An aspartate, exposed on a loop, puts a negative charge at the edge of a largely hydrophobic surface formed by several helices. That surface is the binding site considered here, and the target is a winged helix DNA-binding domain-containing protein from unclassified Planctomycetota, possibly just one domain of it.

Target sequence: MSARAEALDAAAIASLDRTLHEPARLGVVACLYVVDEADFVFLQSQTGITGGNLSSHLKRLAAEGYVQVRKEFEGSKPRTVLALTEAGRSRFESYLAALDGMLAALRPK

Starting design, a 68-residue minibinder with two helices: DDDDEDEDERRRRRRRRRRRILRLLRRIAEGLAEEIEEMDDDEVREYLGDIGRPVVAMAKIIERIMSR

Predicted structure:
Amino acid sequence: MSARAEALDAAAIASLDRTLHEPARLGVVACLYVVDEADFVFLQSQTGITGGNLSSHLKRLAAEGYVQVRKEFEGSKPRTVLALTEAGRSRFESYLAALDGMLAALRPK
Amino acid sequence: DDDDEDEDERRRRRRRRRRRILRLLRRIAEGLAEEIEEMDDDEVREYLGDIGRPVVAMAKIIERIMSR
């Protein structure tokens, strides 16, 4: 077996960020990364996650320091705005770099 | 006074970021598909599937954002 097989082994997957290596949470973080900030309705619309499930994932992401929540008002209406923290953005970029590195090891040389 | 120009630059940066991420995710998905075709072991196929599922989910979301 080659370095290719080592790059794809279970240890490599286990080293990926556990919070981000979950399809729903990764989708939420990716969305916030590319749009910078969004309200709850936008996230529901783009991720397709149910409101209850999305709220649960956002609580997890906020508790672990990936996402920050701000309360704002559009006139008299309350608005919840979500954005990545600096740490969340950095961890997402590291997650992508880890994936890219694993696949780069698969390429023939 | 340069607010519009700053916003335009942020918009361009977001678009470049979106394209770069999509290219990366498609490359990952294609690489995994090639490896899966070469395998004859269910354990290895499952292992590669565990990597691919989050990648596909991300790609779908980013494509949706980019379409509007």
């Amino acid at each position: 077996m080659s370095a290719r097989a080592e790059a794809l082994d279970a240890a490599a997957i286990a080293s990926l960020d556990r919070t981000l290596h979950e399809p729903a949470r990764l989708g939420v973080v990716a969305c916030l990364y590319v749009v910078d900030e969004a309200d709850f309705v936008f996230l529901q619309s783009q991720t397709g996650i149910t409101g209850g499930n999305l709220s649960s994932h956002l609580k997890r992401l906020a508790a672990e320091g990936y996402v920050q929540v701000r309360k704002e008002f559009e006139g008299s209406k309350p608005r919840t705005v979500l954005a990545l923290t600096e740490a969340g953005r950095s961890r997402f970029e590291s997650y992508l770099a880890a994936l890219d590195g694993m696949l780069a090891a698969l390429r023939p040389k | 006074d340069d607010d519009d120009e700053d916003e335009d630059e942020r918009r361009r940066r977001r678009r470049r970021r979106r394209r770069r991420i999509l290219r990366l995710l498609r490359r990952i998905a294609e690489g995994l598909a090639e490896e899966i075709e070469e395998m004859d072991d269910d354990e290895v196929r499952e292992y590669l599937g565990d990597i691919g599922r989050p990648v596909v989910a991300m790609a779908k979301i980013i494509e949706r954002i980019m379409s509007r």

All structures and binding effects described here are computed predictions, not measurements. Each mutant is made from, and compared with, the best design so far, called the template.

At the start, the binder's first helix runs from the target's Asp36, past Tyr33, to Leu96, Leu99 and Leu106. Its second helix crosses the target from Leu8 and Met102, over Leu26 and Ala30, to Gln46.

The first mutant, D50E, is predicted to be deleterious. The binder's Asp50, in the second helix, only grazes the target's Ile13, yet with glutamate there the complex cannot be modelled reliably. So faint a contact does not explain the result.

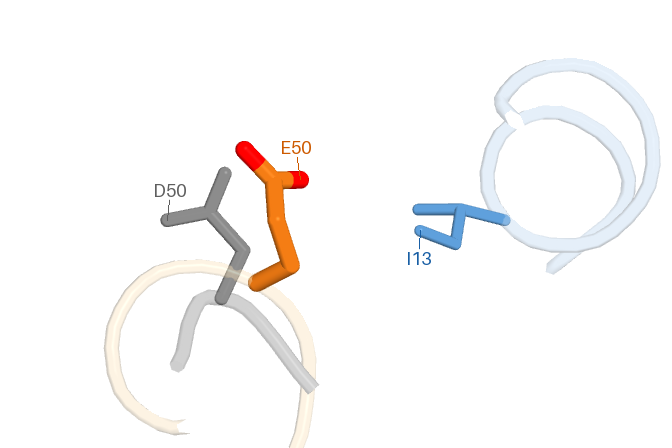
D50E beside the target's Ile13, with the old side chain in gray, the new one in orange and target residues in blue. The close-ups each come from a single predicted structure, whose polar contacts are dashed; the text follows the consensus of the predictions, so the two can differ.

Together, R14I, Y47F, G52L and I61V are predicted to be beneficial, and this mutant becomes the template. The binder's Ile14 trades a salt bridge with the target's Asp36 for packing against Val34 and Val35, while the binder's Arg13 takes up the bridge. Phe47 adds the target's Leu8 to its contacts, and Val61 adds the target's Cys31 and Gln46. The binder's Leu52 makes no lasting contact. Better hydrophobic packing may explain the gain, but no single substitution can be credited.

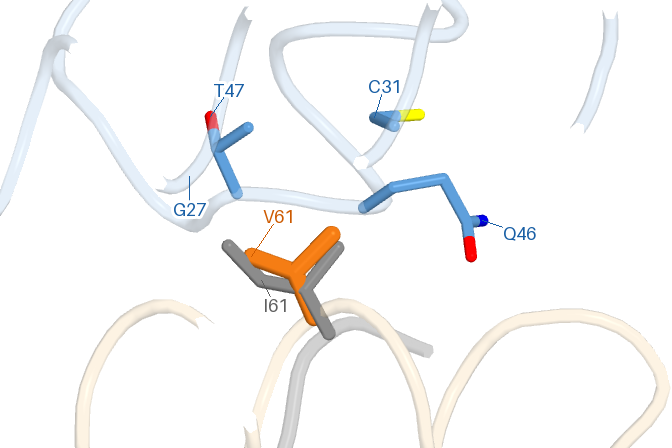
I61V among the target's Gly27, Cys31, Gln46 and Thr47.

The combination of L32I, F47L and M58E is predicted to be deleterious. The binder's Met58 lies against the target's Leu26, Ala30, Phe92 and Leu96. Glutamate loses Leu96 and brings a charge among nonpolar side chains, which is probably costly. The binder's Leu47 keeps the target's Leu8 but exchanges Asp9 for Ile13, and the binder's Ile32 just brushes the target's Leu103.

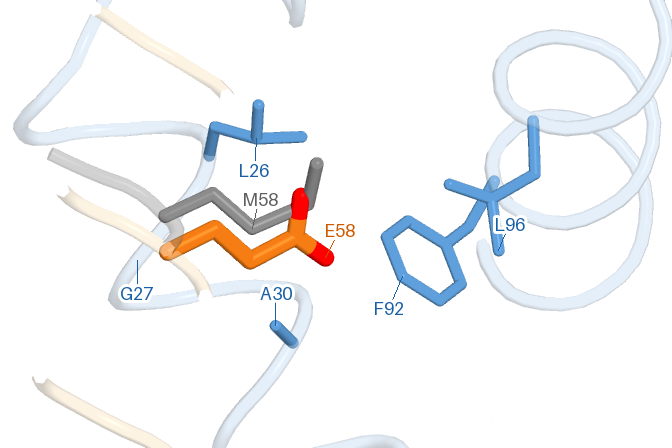
M58E with the target's Leu26, Gly27, Ala30, Phe92 and Leu96.

With R27I, E34D and E35K, all in the first helix, the effect is predicted to be neutral, and the template stands. The binder gives up salt bridges from Arg27 to the target's Asp100 and from Glu34 to the target's Arg107. In exchange, its Asp34 and Lys35 rest against the target's Pro108 and Leu106, respectively. These bridges may be worth little because water competes for exposed charges.

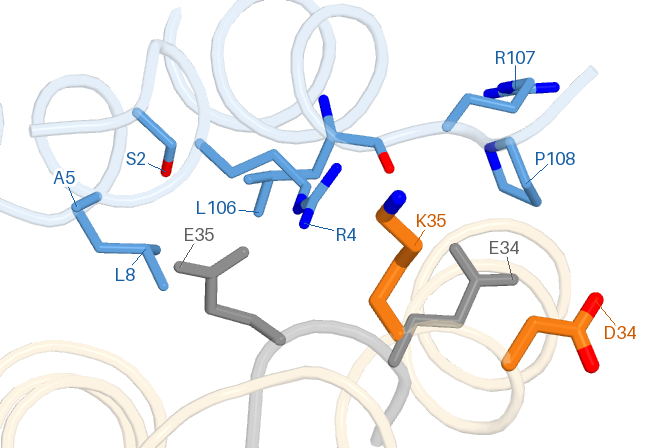
E35K and E34D near the target's Ser2, Arg4, Ala5, Leu8, Leu106, Arg107 and Pro108.

E43L on its own is predicted to be beneficial and is carried forward. Neither glutamate nor leucine at this second-helix position touches the target consistently. Elsewhere, the binder's Ile62 gains the target's Val34, while the first helix loses some packing on the target's Tyr33, Phe92 and Asp100. The benefit is presumably indirect, perhaps through leucine's tendency to form helices, and the contacts do not settle it.

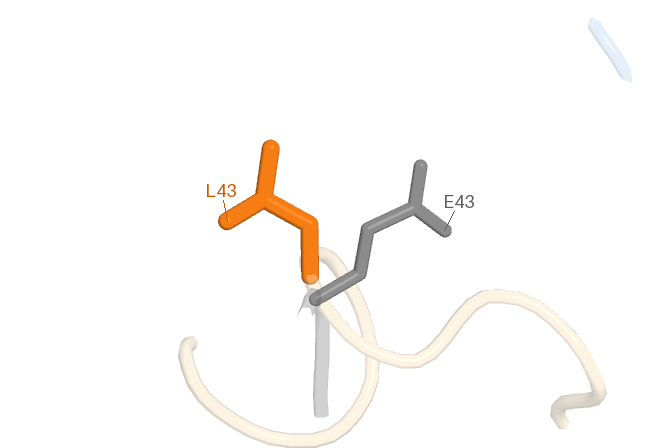
E43L, with no target residue close enough to be drawn.

The mutant carrying R17W, I62F, R64Q and I65N is predicted to be strongly deleterious. In the template, the binder's Arg17 pairs with the target's Asp36, and its Arg64 hydrogen-bonds to the backbone of the target's Gln46. The binder's Ile62 and Ile65 together cover the target's Ala30, Cys31, Val34 and Val35. The mutant has no dependable placement on the target. Lost charge, added bulk and a polar amide on a nonpolar patch could all contribute.

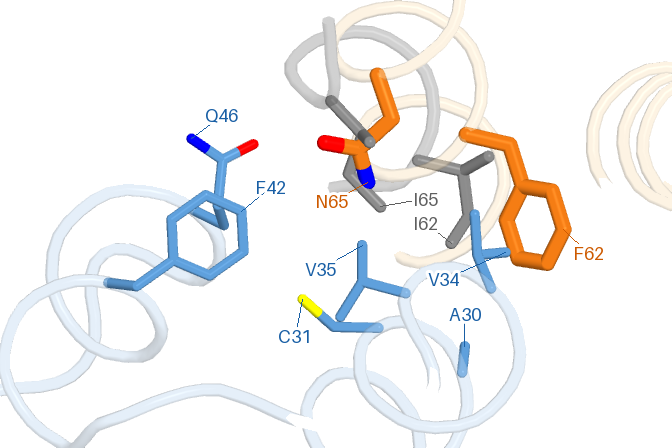
I65N and I62F with the target's Ala30, Cys31, Val34, Val35, Phe42 and Gln46.

R10A, E38D, L48F and I62P as a group are predicted to be strongly deleterious, again with no trustworthy model of the complex. The binder's Arg10 and Glu38 had only glancing contacts, so suspicion falls on the other substitutions. Phenylalanine may crowd the space where the binder's Leu48 meets the target's Leu8 and Leu106. Proline lacks a backbone amide hydrogen and may distort the second helix where it meets the target's Ala30 and Val34.

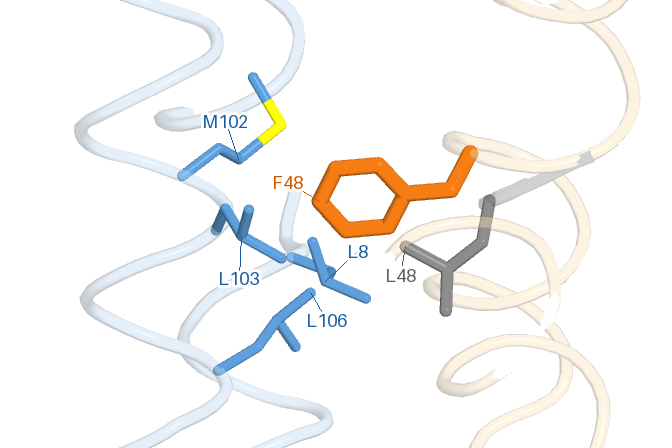
L48F, laid onto the template's pose, with the target's Leu8, Met102, Leu103 and Leu106.

The single substitution R17A is predicted to be strongly deleterious. From the first helix, the binder's Arg17 packs against the target's Val34 and forms a salt bridge with Asp36, whereas alanine holds neither. The binder's Arg10 picks up a bridge to that aspartate without rescuing the design. The inference is that position 17 needs reach as well as charge, since a cation elsewhere is no replacement.

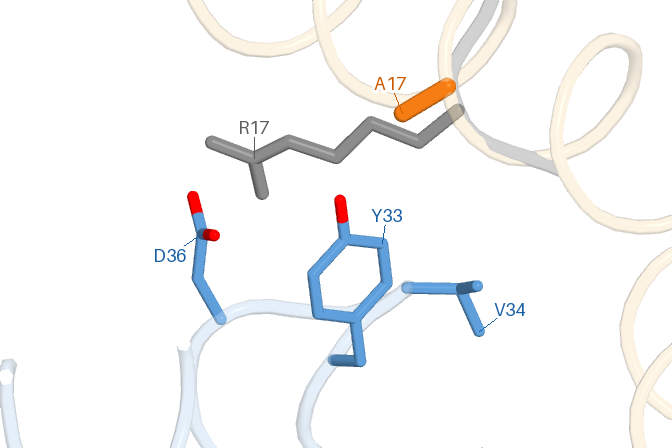
R17A opposite the target's Tyr33, Val34 and Asp36.

Combining I21Q, G31I and E38P in the first helix is predicted to be strongly deleterious. The binder's Gln21 still meets the target's Tyr33, though with a more polar side chain. Its Ile31 now presses on the target's Leu103, and its Pro38 loses a faint contact with the target's Arg4. Added bulk or the proline may shift the helix, since the binder's Ile14 and Arg17 stop packing on the target's Val35 and Val34.

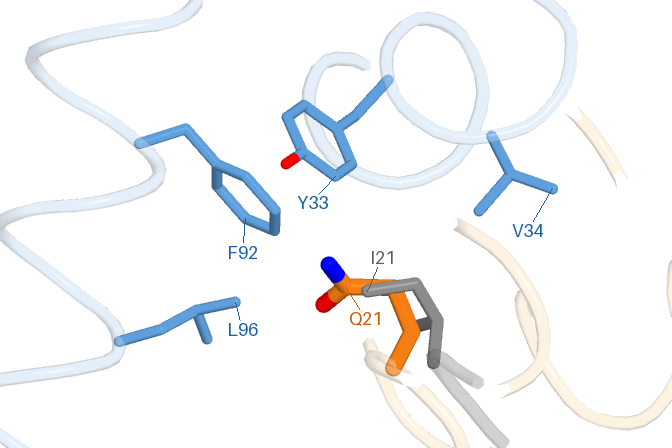
I21Q with the target's Tyr33, Val34, Phe92 and Leu96.

For R18K, L24I and M39I, the net result is predicted to be neutral, so none is kept. The binder's Lys18 skims the target's Val34 just as arginine did. Its Ile24 loses the packing on the target's Leu96, and its Ile39, in the connecting loop, loses a slight touch on the target's Arg4. These contacts appear dispensable.

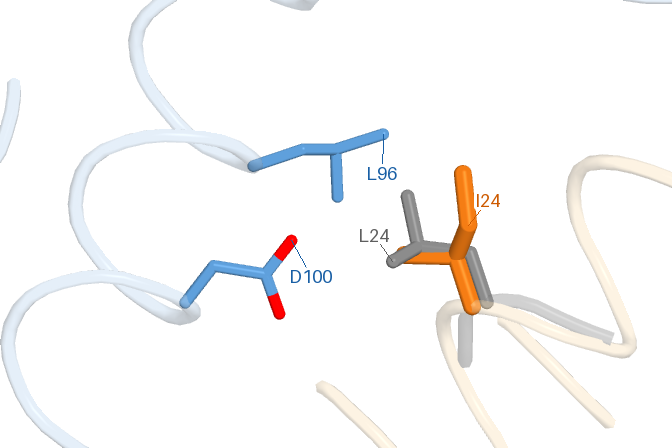
L24I near the target's Leu96 and Asp100.

The set R20S, L32M and V61K is predicted to be deleterious. The binder's Val61 fits against the target's Gly27, Gln46 and Thr47, and lysine retains only Thr47. The binder's neighboring Ile62 and Ile65 also lose the target's Val34 and Val35, respectively, suggesting that a long, charged side chain unsettles this end of the helix. Its Ser20 and Met32 alter only marginal contacts.

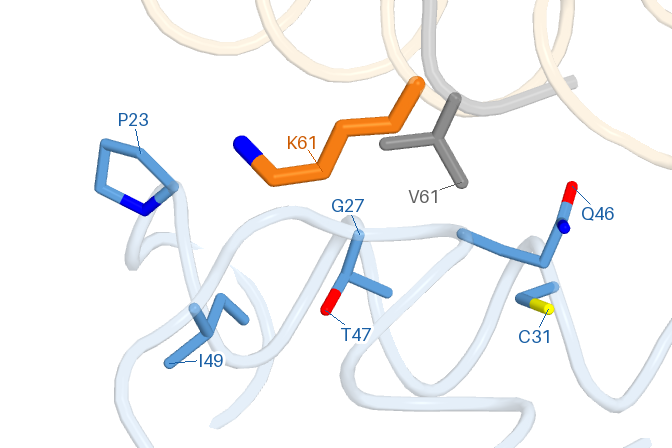
V61K with the target's Pro23, Gly27, Cys31, Gln46, Thr47 and Ile49.

M39I returns with I62V and R64A, and this mutant is predicted to be deleterious. The binder's shorter Val62 loses the target's Val34 and scarcely reaches Ala30, while its Ala64 cannot make arginine's hydrogen bond to the backbone of the target's Gln46. Since M39I also belonged to a neutral mutant, these two truncations are the likelier causes.

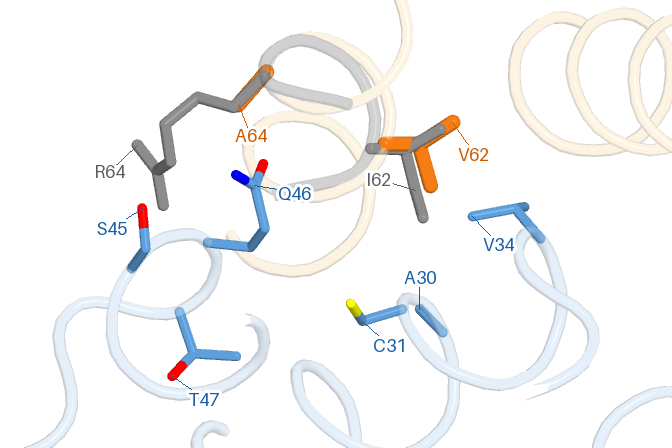
R64A and I62V with the target's Ala30, Cys31, Val34, Ser45, Gln46 and Thr47.

Joining R17A, E35G and R64A is predicted to be strongly deleterious. The binder's Ala17 now packs on the target's Tyr33 and Val34 but cannot pair with Asp36. Its Gly35 gives up packing on the target's Leu106 and the salt bridges that glutamate makes in this template with Arg4 and Arg107. Its Ala64 only brushes the target's Gln46. R17A alone is similarly damaging, so the cost of the others is unclear.

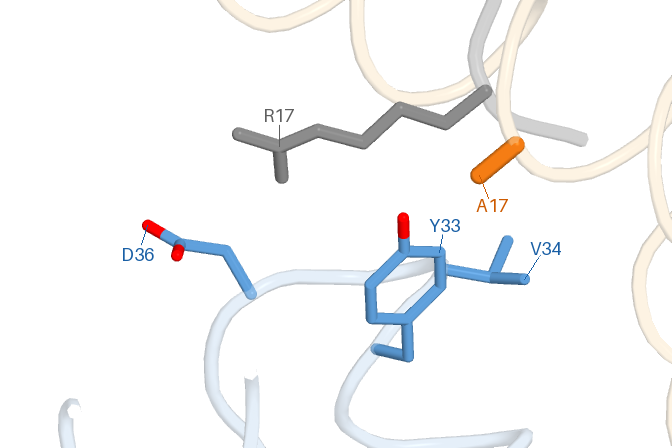
R17A beside the target's Tyr33, Val34 and Asp36.

When R17A, I21L, I51V and R64A come together, the result is predicted to be deleterious. The binder again loses Arg17's salt bridge and Arg64's hydrogen bond. Its Leu21 moves from the target's Tyr33 to Phe92 and Leu96, while its Val51 keeps the target's Met102. The loss is smaller than with R17A alone, perhaps because of leucine's new hydrophobic packing.

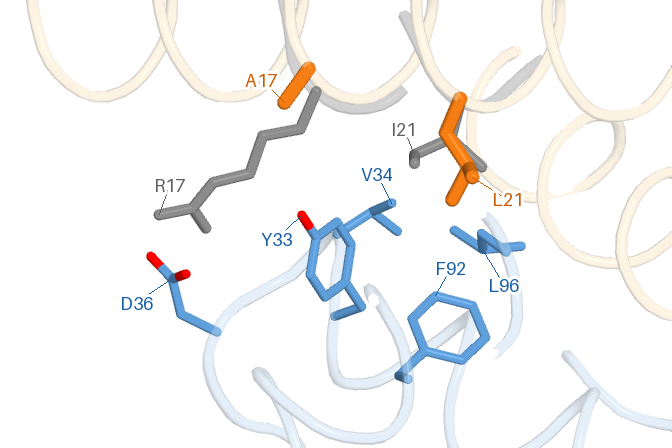
I21L and R17A with the target's Tyr33, Val34, Asp36, Phe92 and Leu96.

The trio I21M, D50P and R64L is predicted to be strongly deleterious. The binder's Met21 spreads across the target's Tyr33, Phe92 and Leu96, and the backbone of its Pro50 hydrogen-bonds to the target's His21. Its Leu64 packs on the target's Gln46 but loses the hydrogen bond. That loss, or strain from a proline in the second helix, may outweigh the new contacts.

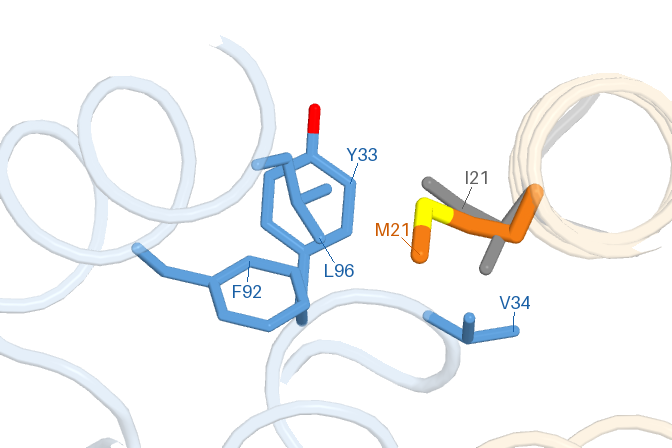
I21M with the target's Tyr33, Val34, Phe92 and Leu96.

P54V, tested alone, is predicted to be neutral and leaves the template unchanged. In the binder's second helix, valine keeps proline's packing on the target's Pro23 and Leu26 and adds His21. The binder's Phe47 and Met58 also gain the target's Leu16 and Leu96, respectively. Either compact nonpolar residue seems to suit this spot, and extra contacts need not bring a gain.

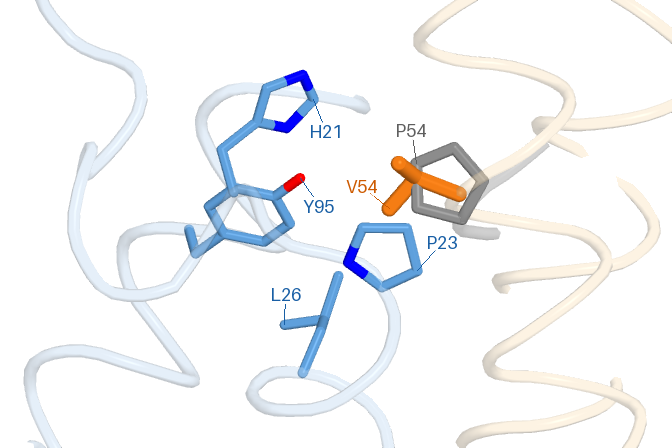
P54V with the target's His21, Pro23, Leu26 and Tyr95.

A mutant with R17A, I21L, L32A and E35A is predicted to be deleterious. The binder's Ala17 touches the target's Tyr33 but offers Asp36 no charge, while its Leu21 covers the target's Tyr33, Val34 and Phe92. Its Ala32 and Ala35 rest on the target's Leu103 and Leu106, without Glu35's salt bridges. Both milder R17A mutants contain I21L, which hints at partial compensation without isolating it.

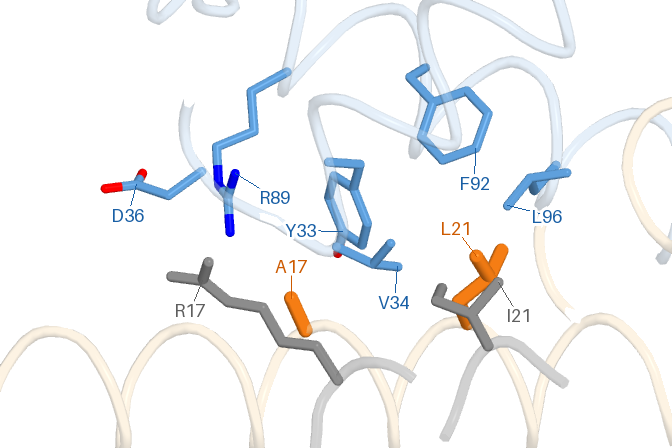
I21L and R17A with the target's Tyr33, Val34, Asp36, Arg89, Phe92 and Leu96.

D1S, I51V and P54V are jointly predicted to be beneficial, giving a new template. The binder's Val54 again adds the target's His21, its Val51 keeps the target's Met102, and its terminal Ser1 makes no persistent contact. The binder's Asp41 gains the target's Ala5, and its Phe47 and Met58 again gain the target's Leu16 and Leu96. Because P54V alone is neutral, the gain seems to need at least one of its companions. The two valines may help the second helix settle, though an indirect effect of D1S remains possible.

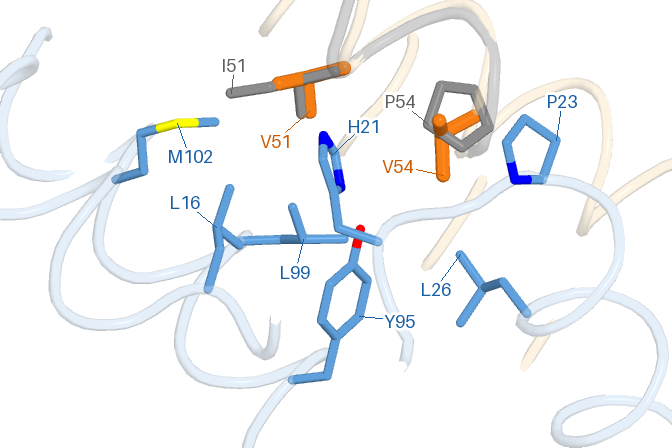
P54V and I51V with the target's Leu16, His21, Pro23, Leu26, Tyr95, Leu99 and Met102.

Introducing I14L, L25F, D41N and F47Y is predicted to be strongly deleterious. The binder's Phe47 nestles among the target's Leu8, Ala12, Leu16 and Met102, but tyrosine meets only Ile13, perhaps because its hydroxyl suits that pocket poorly. The binder's Leu14 loses the target's Val35, and its nearby Arg17 loses the target's Val34 and Asp36. Its Phe25 packs on the target's Leu96, and its Asn41 shifts from the target's Ala5 to Met1. With both helices disturbed, the blame cannot be divided.

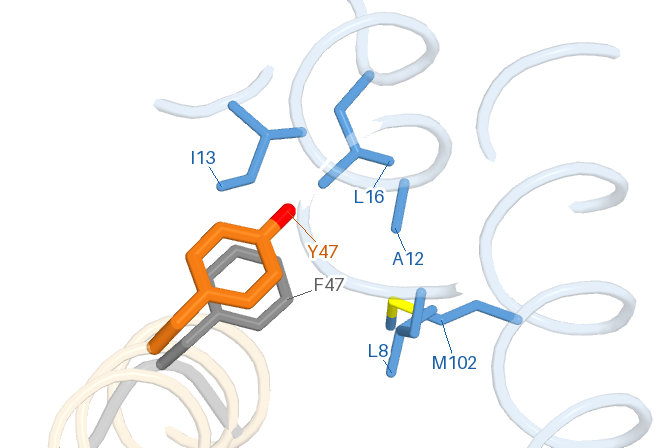
F47Y with the target's Leu8, Ala12, Ile13, Leu16 and Met102.

The best design overall carries D1S, R14I, E43L, Y47F, I51V, G52L, P54V and I61V. It is predicted to be a large improvement on the start, and its interface is modelled with confidence.

Final sequence: SDDDEDEDERRRRIRRRRRRILRLLRRIAEGLAEEIEEMDDDLVREFLGDVLRVVVAMAKVIERIMSR

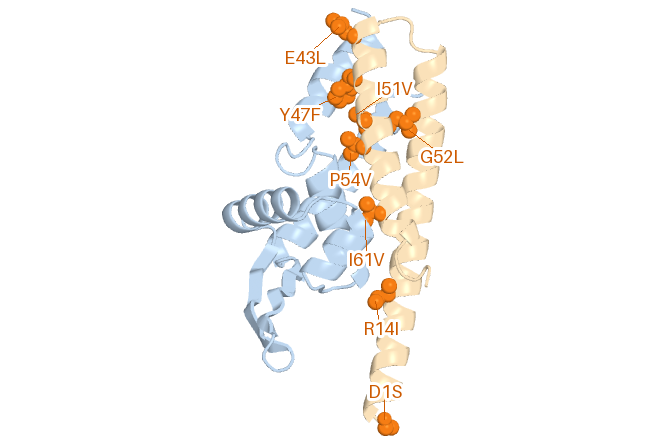
The whole final complex, with the target in pale blue, the binder in pale orange and side chains that differ from the start as orange spheres.

The predictions favor a binder with a long cationic side chain at the edge of a broad hydrophobic contact. The clearest evidence is for the binder's Arg17, which pairs with the target's Asp36, packs on Val34 and, in the final design, hydrogen-bonds to that valine's backbone. Beside it, the binder's Ile14 and Ile21 cover the target's Val35 and Tyr33.

Along the second helix the predictions favor nonpolar side chains, although this evidence comes mostly from combined substitutions. The binder's Phe47, Leu48 and Val51 occupy the region around the target's Leu8, Leu16 and Met102. Its Val54 and Met58 cover the stretch from the target's Pro23 and Leu26 to Phe92 and Leu96. Its Val61, Ile62 and Ile65 cover the target's Gly27, Ala30, Cys31, Val34 and Val35, with the binder's Arg64 against the target's Gln46.

The salt bridges to the target's Asp100 and Arg107 look negotiable. In the binder, the predictions argue against removing Arg17, placing charges at positions 58 or 61, returning a hydroxyl to position 47, trimming positions 62 and 64 together, or adding prolines to either helix.